# Mutating a nanobody against a Bradyrhizobium response regulator

The target is a response regulator, or possibly one domain of it, from an unclassified Bradyrhizobium.

Target sequence: MIRSPDRSLDRFTCSRAAVMVVEDDYFIRAMIADELRSSGFQVVECSTADEAMDVLNAGADVSIVFSDIRMPGSMDGATLALVLSERFPALTVVLTSSEPPNGFVANQFVPKPYDPVRVIQLIDGLLGTSRLPHR

Starting nanobody (the binder), numbered sequentially along the chain: QVQLQESGGGLVQAGGSLRLSCAASGSISSSALMGWYRQAPGKQREFVAISIKEKTGYAGSVKGRFTISRDNAKNTVYLQMNSLEPEDTAVYYCNVYYGGQDYWGQGTQVTVSA

In silico complex, binder last:
């Protein structure tokens, strides 16, 4: 039965990871946030790297940061990834940009324009969370 | 338990240079995150530069003009500021993140006159 509660229950007995989206363009941010939420993720939306740092320093429980590189504010996404690698070493960082990253190292890079479905698949793979039952 | 003291601020004409220093007291490791922030009157404090191990990051507005460096033996971080512009006028704060704690200096004033 396609609507089996067993499959749904197995997936929902694990806490779904929280993903932080850092993107200044409202349409792009809403698009990827909506797709992530439709896939069962909790989403924290930030419009600048400075905001992202404030939220993380306040103790937000986030497993992945999906961030644009070029944004308004003092800090770009590449510098954000560098800071996060030291302050939150368990945090996975994925950068996205229409331009190749310049002298930076992140866990993953996604070129723009991107397919939100492919981004969800990447995030699932990085977190080790899946649709598979395991309890 | 970490105390920070900034020095090297002052008044300089546009196009000039200054070097800021921040000495950390107490025991910190060479892996401590050390950096500079600034706050202009009526504005929020903003990121300027950061040094983590052997990597650095800069705010877009200062990239190419400012250089962060550190001397781990002295627990000191430096900010070399070249080609200063009036919009660089601010109180500059040293920041250290170490042992899960943020530490901040009291600030040093930089004033760039036209």
């Amino acid at each position: 039965m396609i609507r089996s509660p067993d499959r749904s229950l197995d997936r929902f007995t694990c806490s779904r990871a929280a993903v932080m989206v850092v993107e200044d363009d409202y349409f792009i941010r809403a698009m990827i946030a909506d797709e992530l939420r439709s896939s069962g993720f909790q989403v924290v939306e930030c419009s600048t790297a400075d905001e992202a740092m404030d939220v993380l320093n306040a103790g937000a429980d986030v497993s992945i940061v999906f961030s644009d590189i070029r944004m308004p504010g003092s800090m770009d996404g590449a510098t954000l990834a560098l800071v996060l690698s030291e302050r939150f070493p368990a945090l996975t960082v994925v950068l996205t940009s229409s331009e190749p990253p310049n002298g930076f190292v992140a866990n993953q890079f996604v070129p723009k324009p991107y397919d939100p479905v492919r981004v969800i698949q990447l995030i699932d793979g990085l977190l080790g969370t899946s649709r598979l039952p395991h309890r | 338990q970490v105390q920070l003291q900034e020095s090297g601020g002052g008044l300089v004409q546009a196009g000039g240079s200054l070097r800021l220093s921040c000495a950390a007291s107490g025991s910190i490791s060479s892996s401590a995150l050390m950096g500079w922030y600034r706050q202009a009157p009526g504005k929020q404090r903003e990121f300027v530069a950061i040094s983590i191990k052997e990597k650095t990051g800069y705010a877009g507005s200062v990239k190419g003009r400012f250089t962060i460096s550190r001397d781990n033996a002295k627990n000191t971080v430096y900010l070399q500021m070249n080609s200063l512009e009036p919009e660089d006028t601010a109180v500059y704060y040293c920041n250290v993140y170490y042992g899960g704690q943020d530490y901040w200096g009291q600030g040093t004033q930089v004033t760039v006159s036209a």

Every structure and effect described here is a computed prediction, plausible but not checked by experiment.

## Trial 1

What does Y58->E do in the binder's CDR2? It is computed to be strongly unfavorable. Y58 only grazes target T79, yet the variant has no reliable predicted binding position. So light a contact does not explain the loss, though the aromatic ring may help support the binder's own surface. The starting design remains the incumbent, the best design so far.

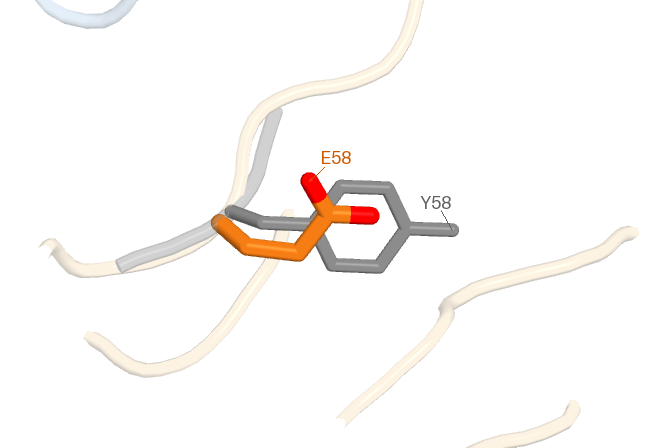
Y58->E in close-up, with the old side chain gray and the new one orange; target residues, blue in these views, are too distant to appear here. Here and below, any dashes link polar atoms that lie close in one sampled model; only those that persist from model to model count as bonds in the text.

## Trial 2

How does the binder respond to L33->F/T56->S, in CDR1 and CDR2? The pair is computed to be strongly unfavorable. In the incumbent, L33 rests against V83 and R87 on a target helix, while T56 brushes target L82. The variant cannot be placed with confidence. A rigid ring at 33 may crowd the helix, but either mutation could be responsible, and neither is kept.

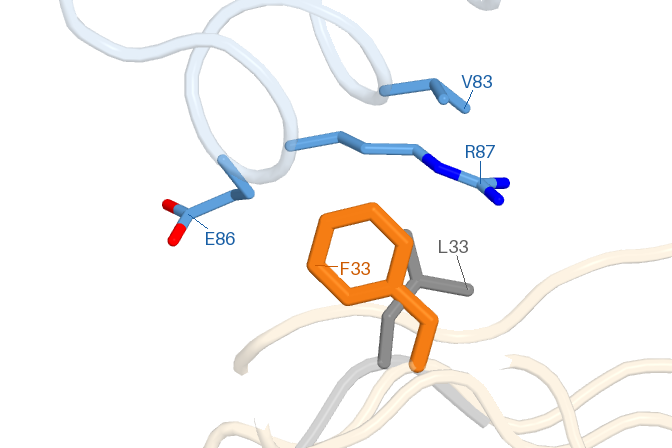
L33->F beside target V83, E86 and R87.

## Trial 3

What about L33->M alone? This mutation is computed to be favorable. M33 keeps leucine's contacts with target V83 and R87 and adds E86. Methionine is unbranched and flexible, which probably lets it lie along both the valine and the carbon stems of the two charged residues. M33 enters the incumbent.

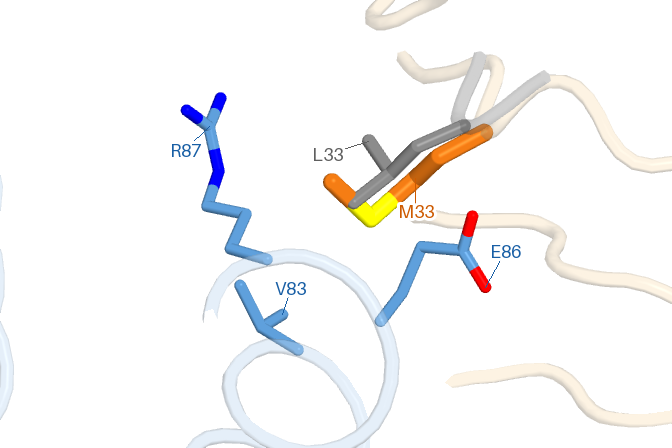
L33->M with target V83, E86 and R87.

## Trial 4

What follows from G57->R/D102->N, in CDR2 and CDR3? The computed effect is strongly unfavorable. Binder G57 lightly touches target T79 and L82, and D102 forms a salt bridge with target R87. Arginine adds bulk where there was no side chain, while asparagine removes the bridging charge. Either could explain why no dependable complex is predicted, and the incumbent stands.

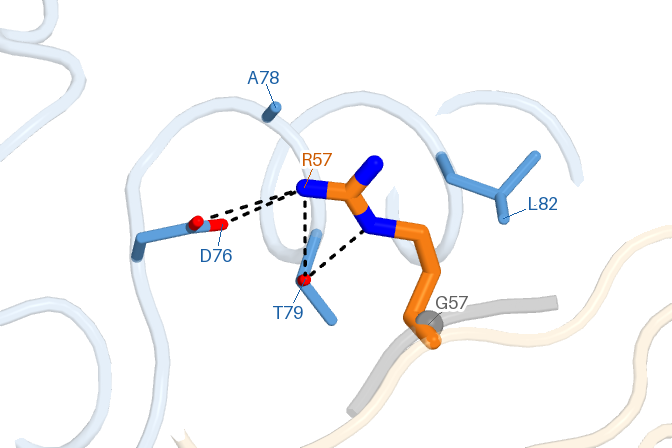
G57->R near target D76, A78, T79 and L82.

## Trial 5

How does S31->G/G57->A/D102->F, with one mutation in each CDR, fare? It is computed to be strongly unfavorable. The binder loses S31, which skims target E86, gains a methyl group near target T79 and L82, and gives up the acid that pairs with target R87. Its placement becomes uncertain. The lost charge is a plausible cause, but glycine 57 changes too, as in trial 4. All three are dropped.

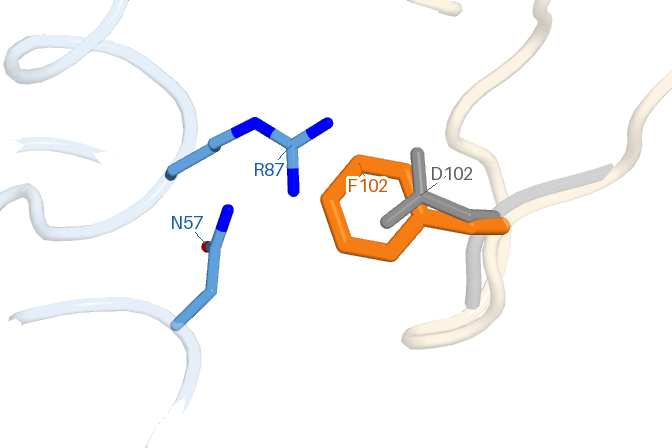
D102->F, laid onto the earlier design's pose, with target N57 and R87.

## Trial 6

What happens with S31->Y/T56->K/Y58->W, in CDR1 and CDR2? Together they are computed to be strongly unfavorable. The original residues make only glancing contact with target E86, L82 and T79, respectively. Every replacement is larger, and no trustworthy binding arrangement emerges. A light contact may not mean there is room to spare, although no single mutation can be blamed. The incumbent is unchanged.

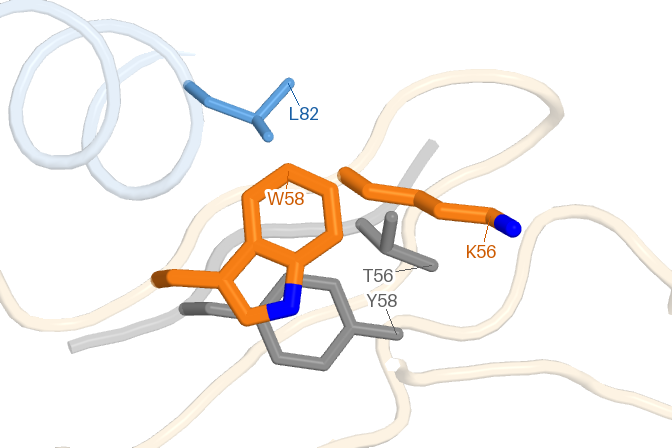
Y58->W and T56->K, shown with target L82.

## Trial 7

What is the effect of I52->V/T56->I, both in CDR2? The pair is computed to be favorable. V52 sits against target L82 and E86 just as isoleucine did, and I56 grazes L82 just as threonine did, so the contacts do not explain the gain. A smaller residue at 52 might fit more easily, or a greasier one at 56 might suit the nearby leucine. Both are carried forward.

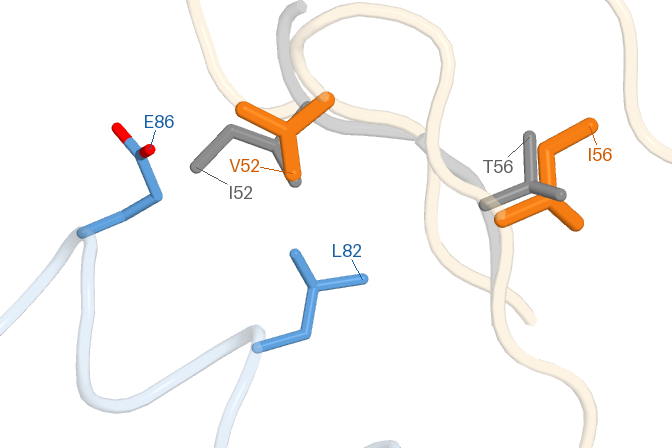
I52->V and T56->I next to target L82 and E86.

## Trial 8

Does Y97->F in CDR3 make a difference? It is computed to be about neutral. Either ring lies against target R87, a common arrangement for aromatic residues and arginine. The tyrosine hydroxyl therefore seems to add little. The incumbent keeps Y97.

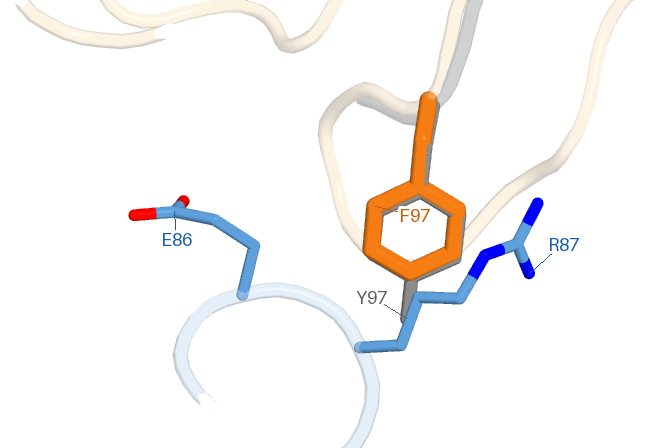
Y97->F alongside target E86 and R87.

## Trial 9

Where does M33->L/K55->E/Y97->F, spanning all three CDRs, lead? The result is computed to be strongly unfavorable. L33 touches only target E86, losing methionine's contacts with V83 and R87. E55 still meets target L82 but loses lysine's contact with V105, while F97 stays on R87.

Since Y97->F is neutral alone, suspicion falls on the other two mutations. Thinner packing and a new negative charge near a helix bearing E86 could both contribute. None is kept.

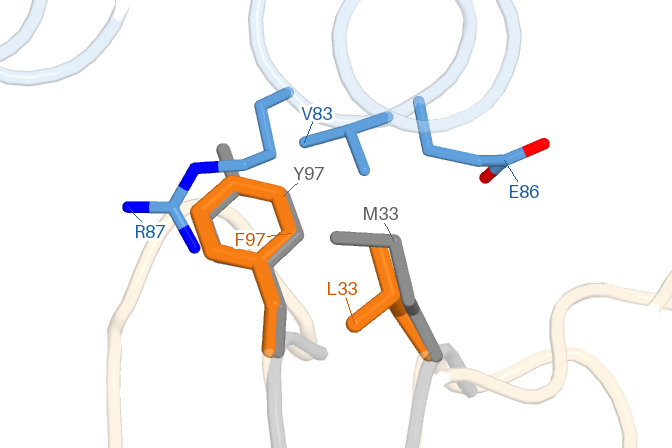
M33->L and Y97->F with target V83, E86 and R87.

## Trial 10

What comes of V52->H/G57->S/N95->Q, in CDR2 and CDR3? The set is computed to be strongly unfavorable. In the incumbent, V52 nestles against target L82 and E86, G57 skims T79, and N95 skims R87. The variant has no convincing position on the target. A polar ring may be a poor substitute for valine, and 57 again acquires a side chain, but the causes cannot be separated. The incumbent stays.

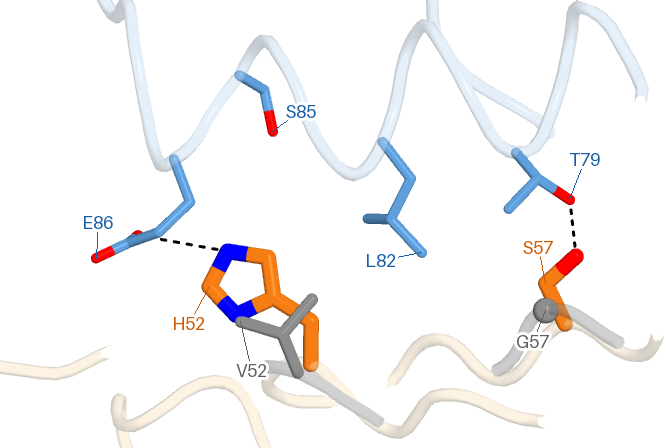
V52->H and G57->S near target T79, L82, S85 and E86.

## Trial 11

How does CDR2 respond to K53->E/G57->L/Y58->I? The combination is computed to be strongly unfavorable. Binder K53 lies against target E86 and forms a salt bridge with it, so glutamate would be expected to turn attraction into repulsion. G57 and Y58, both lightly touching target T79, are replaced as well. With no reliable complex predicted, the blame cannot be divided, and all three are discarded.

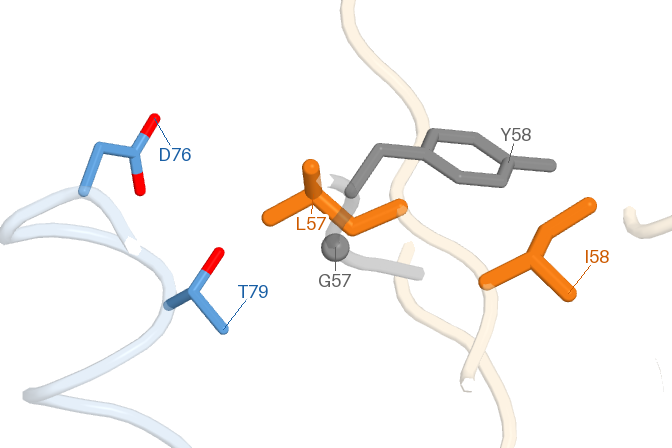
G57->L and Y58->I with target D76 and T79.

## Trial 12

What does K55->R/Y97->F, in CDR2 and CDR3, change? Its computed effect is roughly neutral. R55 keeps lysine's positive charge and its contacts with target L82 and V105, and adds a hydrogen bond to the backbone of target G103. F97 remains against R87. The extra bond brings no clear gain, perhaps because it merely replaces bonds to water. The incumbent is retained.

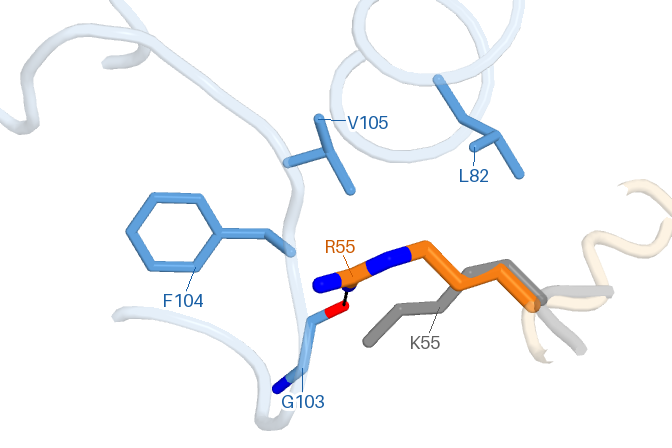
K55->R among target L82, G103, F104 and V105.

## Trial 13

How does E54->G/N95->Y/Y97->F, in CDR2 and CDR3, turn out? It is computed to be favorable. Binder position 54 has no consistent target contact before or after, and Y95 only brushes target R87, as asparagine did. F97 now reaches target E86 as well as R87.

Y95 might nudge the F97 ring into place, or G54 might relax the loop and remove an acid near target E86. Y97->F was neutral alone, so the gain probably needs at least one of its partners. All three join the incumbent.

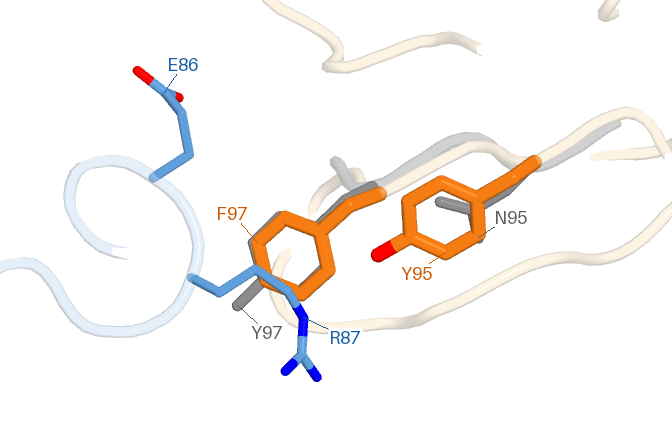
Y97->F and N95->Y beside target E86 and R87.

## Trial 14

Does Q101->R in CDR3 matter? The mutation is computed to be essentially neutral. Neither side chain makes lasting contact with the target, so the added charge probably has no partner. The incumbent keeps Q101.

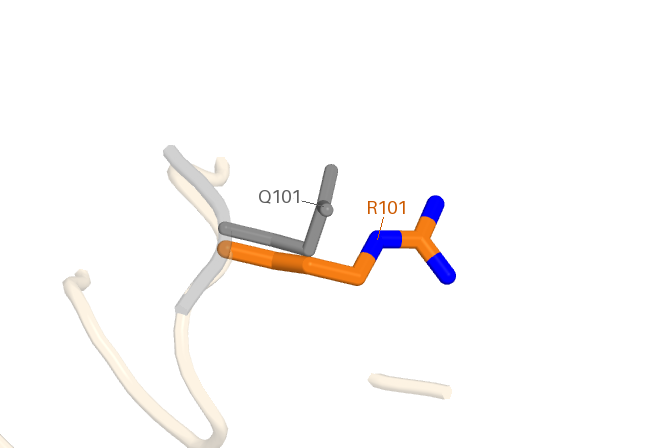
Q101->R, with no target residue near enough to draw.

## Trial 15

What does Y95->E do in CDR3? It is computed to be unfavorable. E95 turns a faint contact with target R87 into a salt bridge, yet the design fares worse. R87 already pairs with binder D102, so a second acid may add little while sacrificing whatever support the tyrosine ring gives its neighbors. Y95 stays.

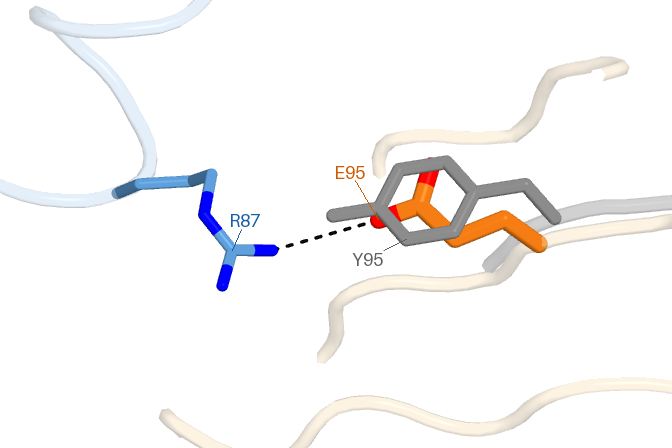
Y95->E facing target R87.

## Trial 16

What results from M33->V/K53->H, in CDR1 and CDR2? This pair is computed to be strongly unfavorable. M33 spans target V83, E86 and R87, and K53 forms the salt bridge with E86. Valine is shorter than methionine and histidine is mostly uncharged, so both interactions are likely to suffer. The predicted placement becomes unreliable, and neither mutation is adopted.

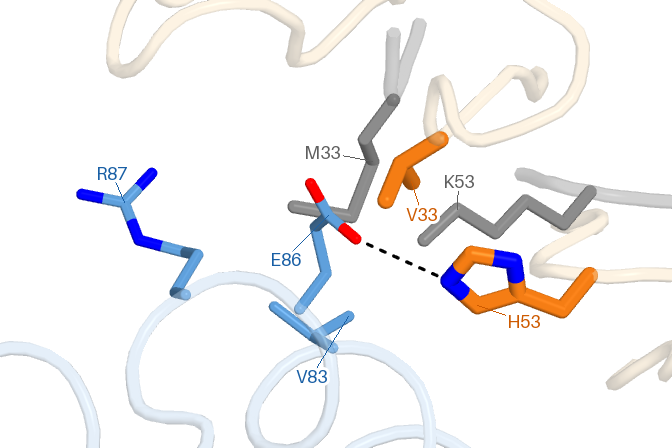
M33->V and K53->H with target V83, E86 and R87.

## Trial 17

How does K55->R/I56->T in CDR2 compare with the incumbent? It is computed to be about neutral. Here K55 contacts only target L82, whereas R55 also reaches V105 and hydrogen-bonds to the G103 backbone. T56 grazes L82 much as isoleucine does. Position 56 thus appears to accept either residue, unless the two mutations offset each other. The incumbent holds.

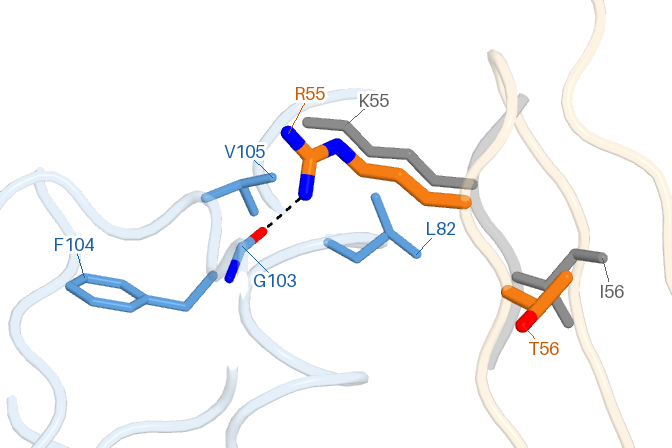
K55->R and I56->T near target L82, G103, F104 and V105.

## Trial 18

What is the outcome of V52->T/Y58->N/D102->I, in CDR2 and CDR3? It is computed to be strongly unfavorable. Threonine puts a hydroxyl where V52 meets target L82 and E86, asparagine removes the ring that skims target S74 and T79, and isoleucine cannot form the salt bridge with target R87. Any of these could explain the lack of a credible complex, and none is kept.

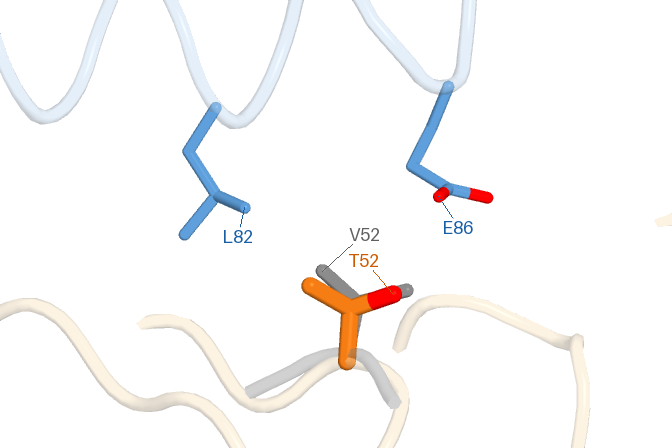
V52->T, laid onto the earlier design's pose, with target L82 and E86.

## The final design and what the target wants

The best design is the incumbent from trial 13, which carries L33->M/I52->V/E54->G/T56->I/N95->Y/Y97->F. It is computed to be far more favorable than the start, with a confidently predicted interface.

Final sequence: QVQLQESGGGLVQAGGSLRLSCAASGSISSSAMMGWYRQAPGKQREFVAISVKGKIGYAGSVKGRFTISRDNAKNTVYLQMNSLEPEDTAVYYCYVFYGGQDYWGQGTQVTVSA

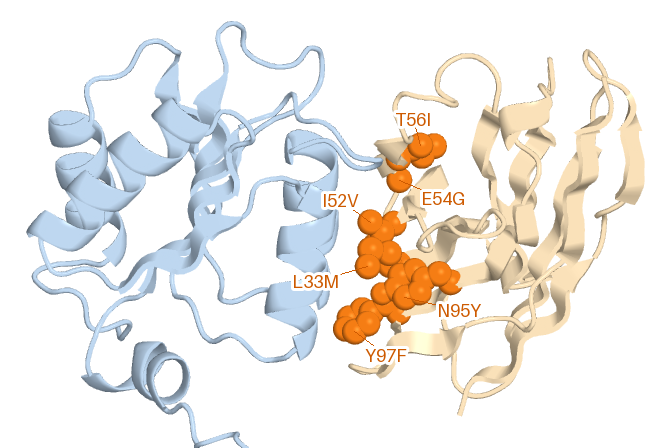
The final complex, with the target pale blue, the binder pale orange and side chains that differ from the start as orange spheres.

The predictions favor nonpolar packing along the target helix that carries L82, V83, E86 and R87. On the binder, that means flexible methionine at 33, a compact aliphatic residue such as valine at 52, and an aromatic ring at 97. They also favor keeping two salt bridges, binder K53 to target E86 and binder D102 to target R87, although neither binder residue was mutated alone. At binder 55, lysine or arginine serves against target L82.

Binder F47, in the framework, rests on target S74, M75 and T79 and makes a backbone hydrogen bond to S74, which binder A59 also touches. Neither binder position was varied, so their value is inferred from contacts alone.

The predictions argue against glutamate at binder 58 or 95. With less certainty, since these changes came in groups, they discourage any side chain at 57, other replacements for Y58, polar residues at 52, an acid at 55, and phenylalanine or valine at 33. They favor preserving the close fit and existing charge pairs over simply adding polar bonds.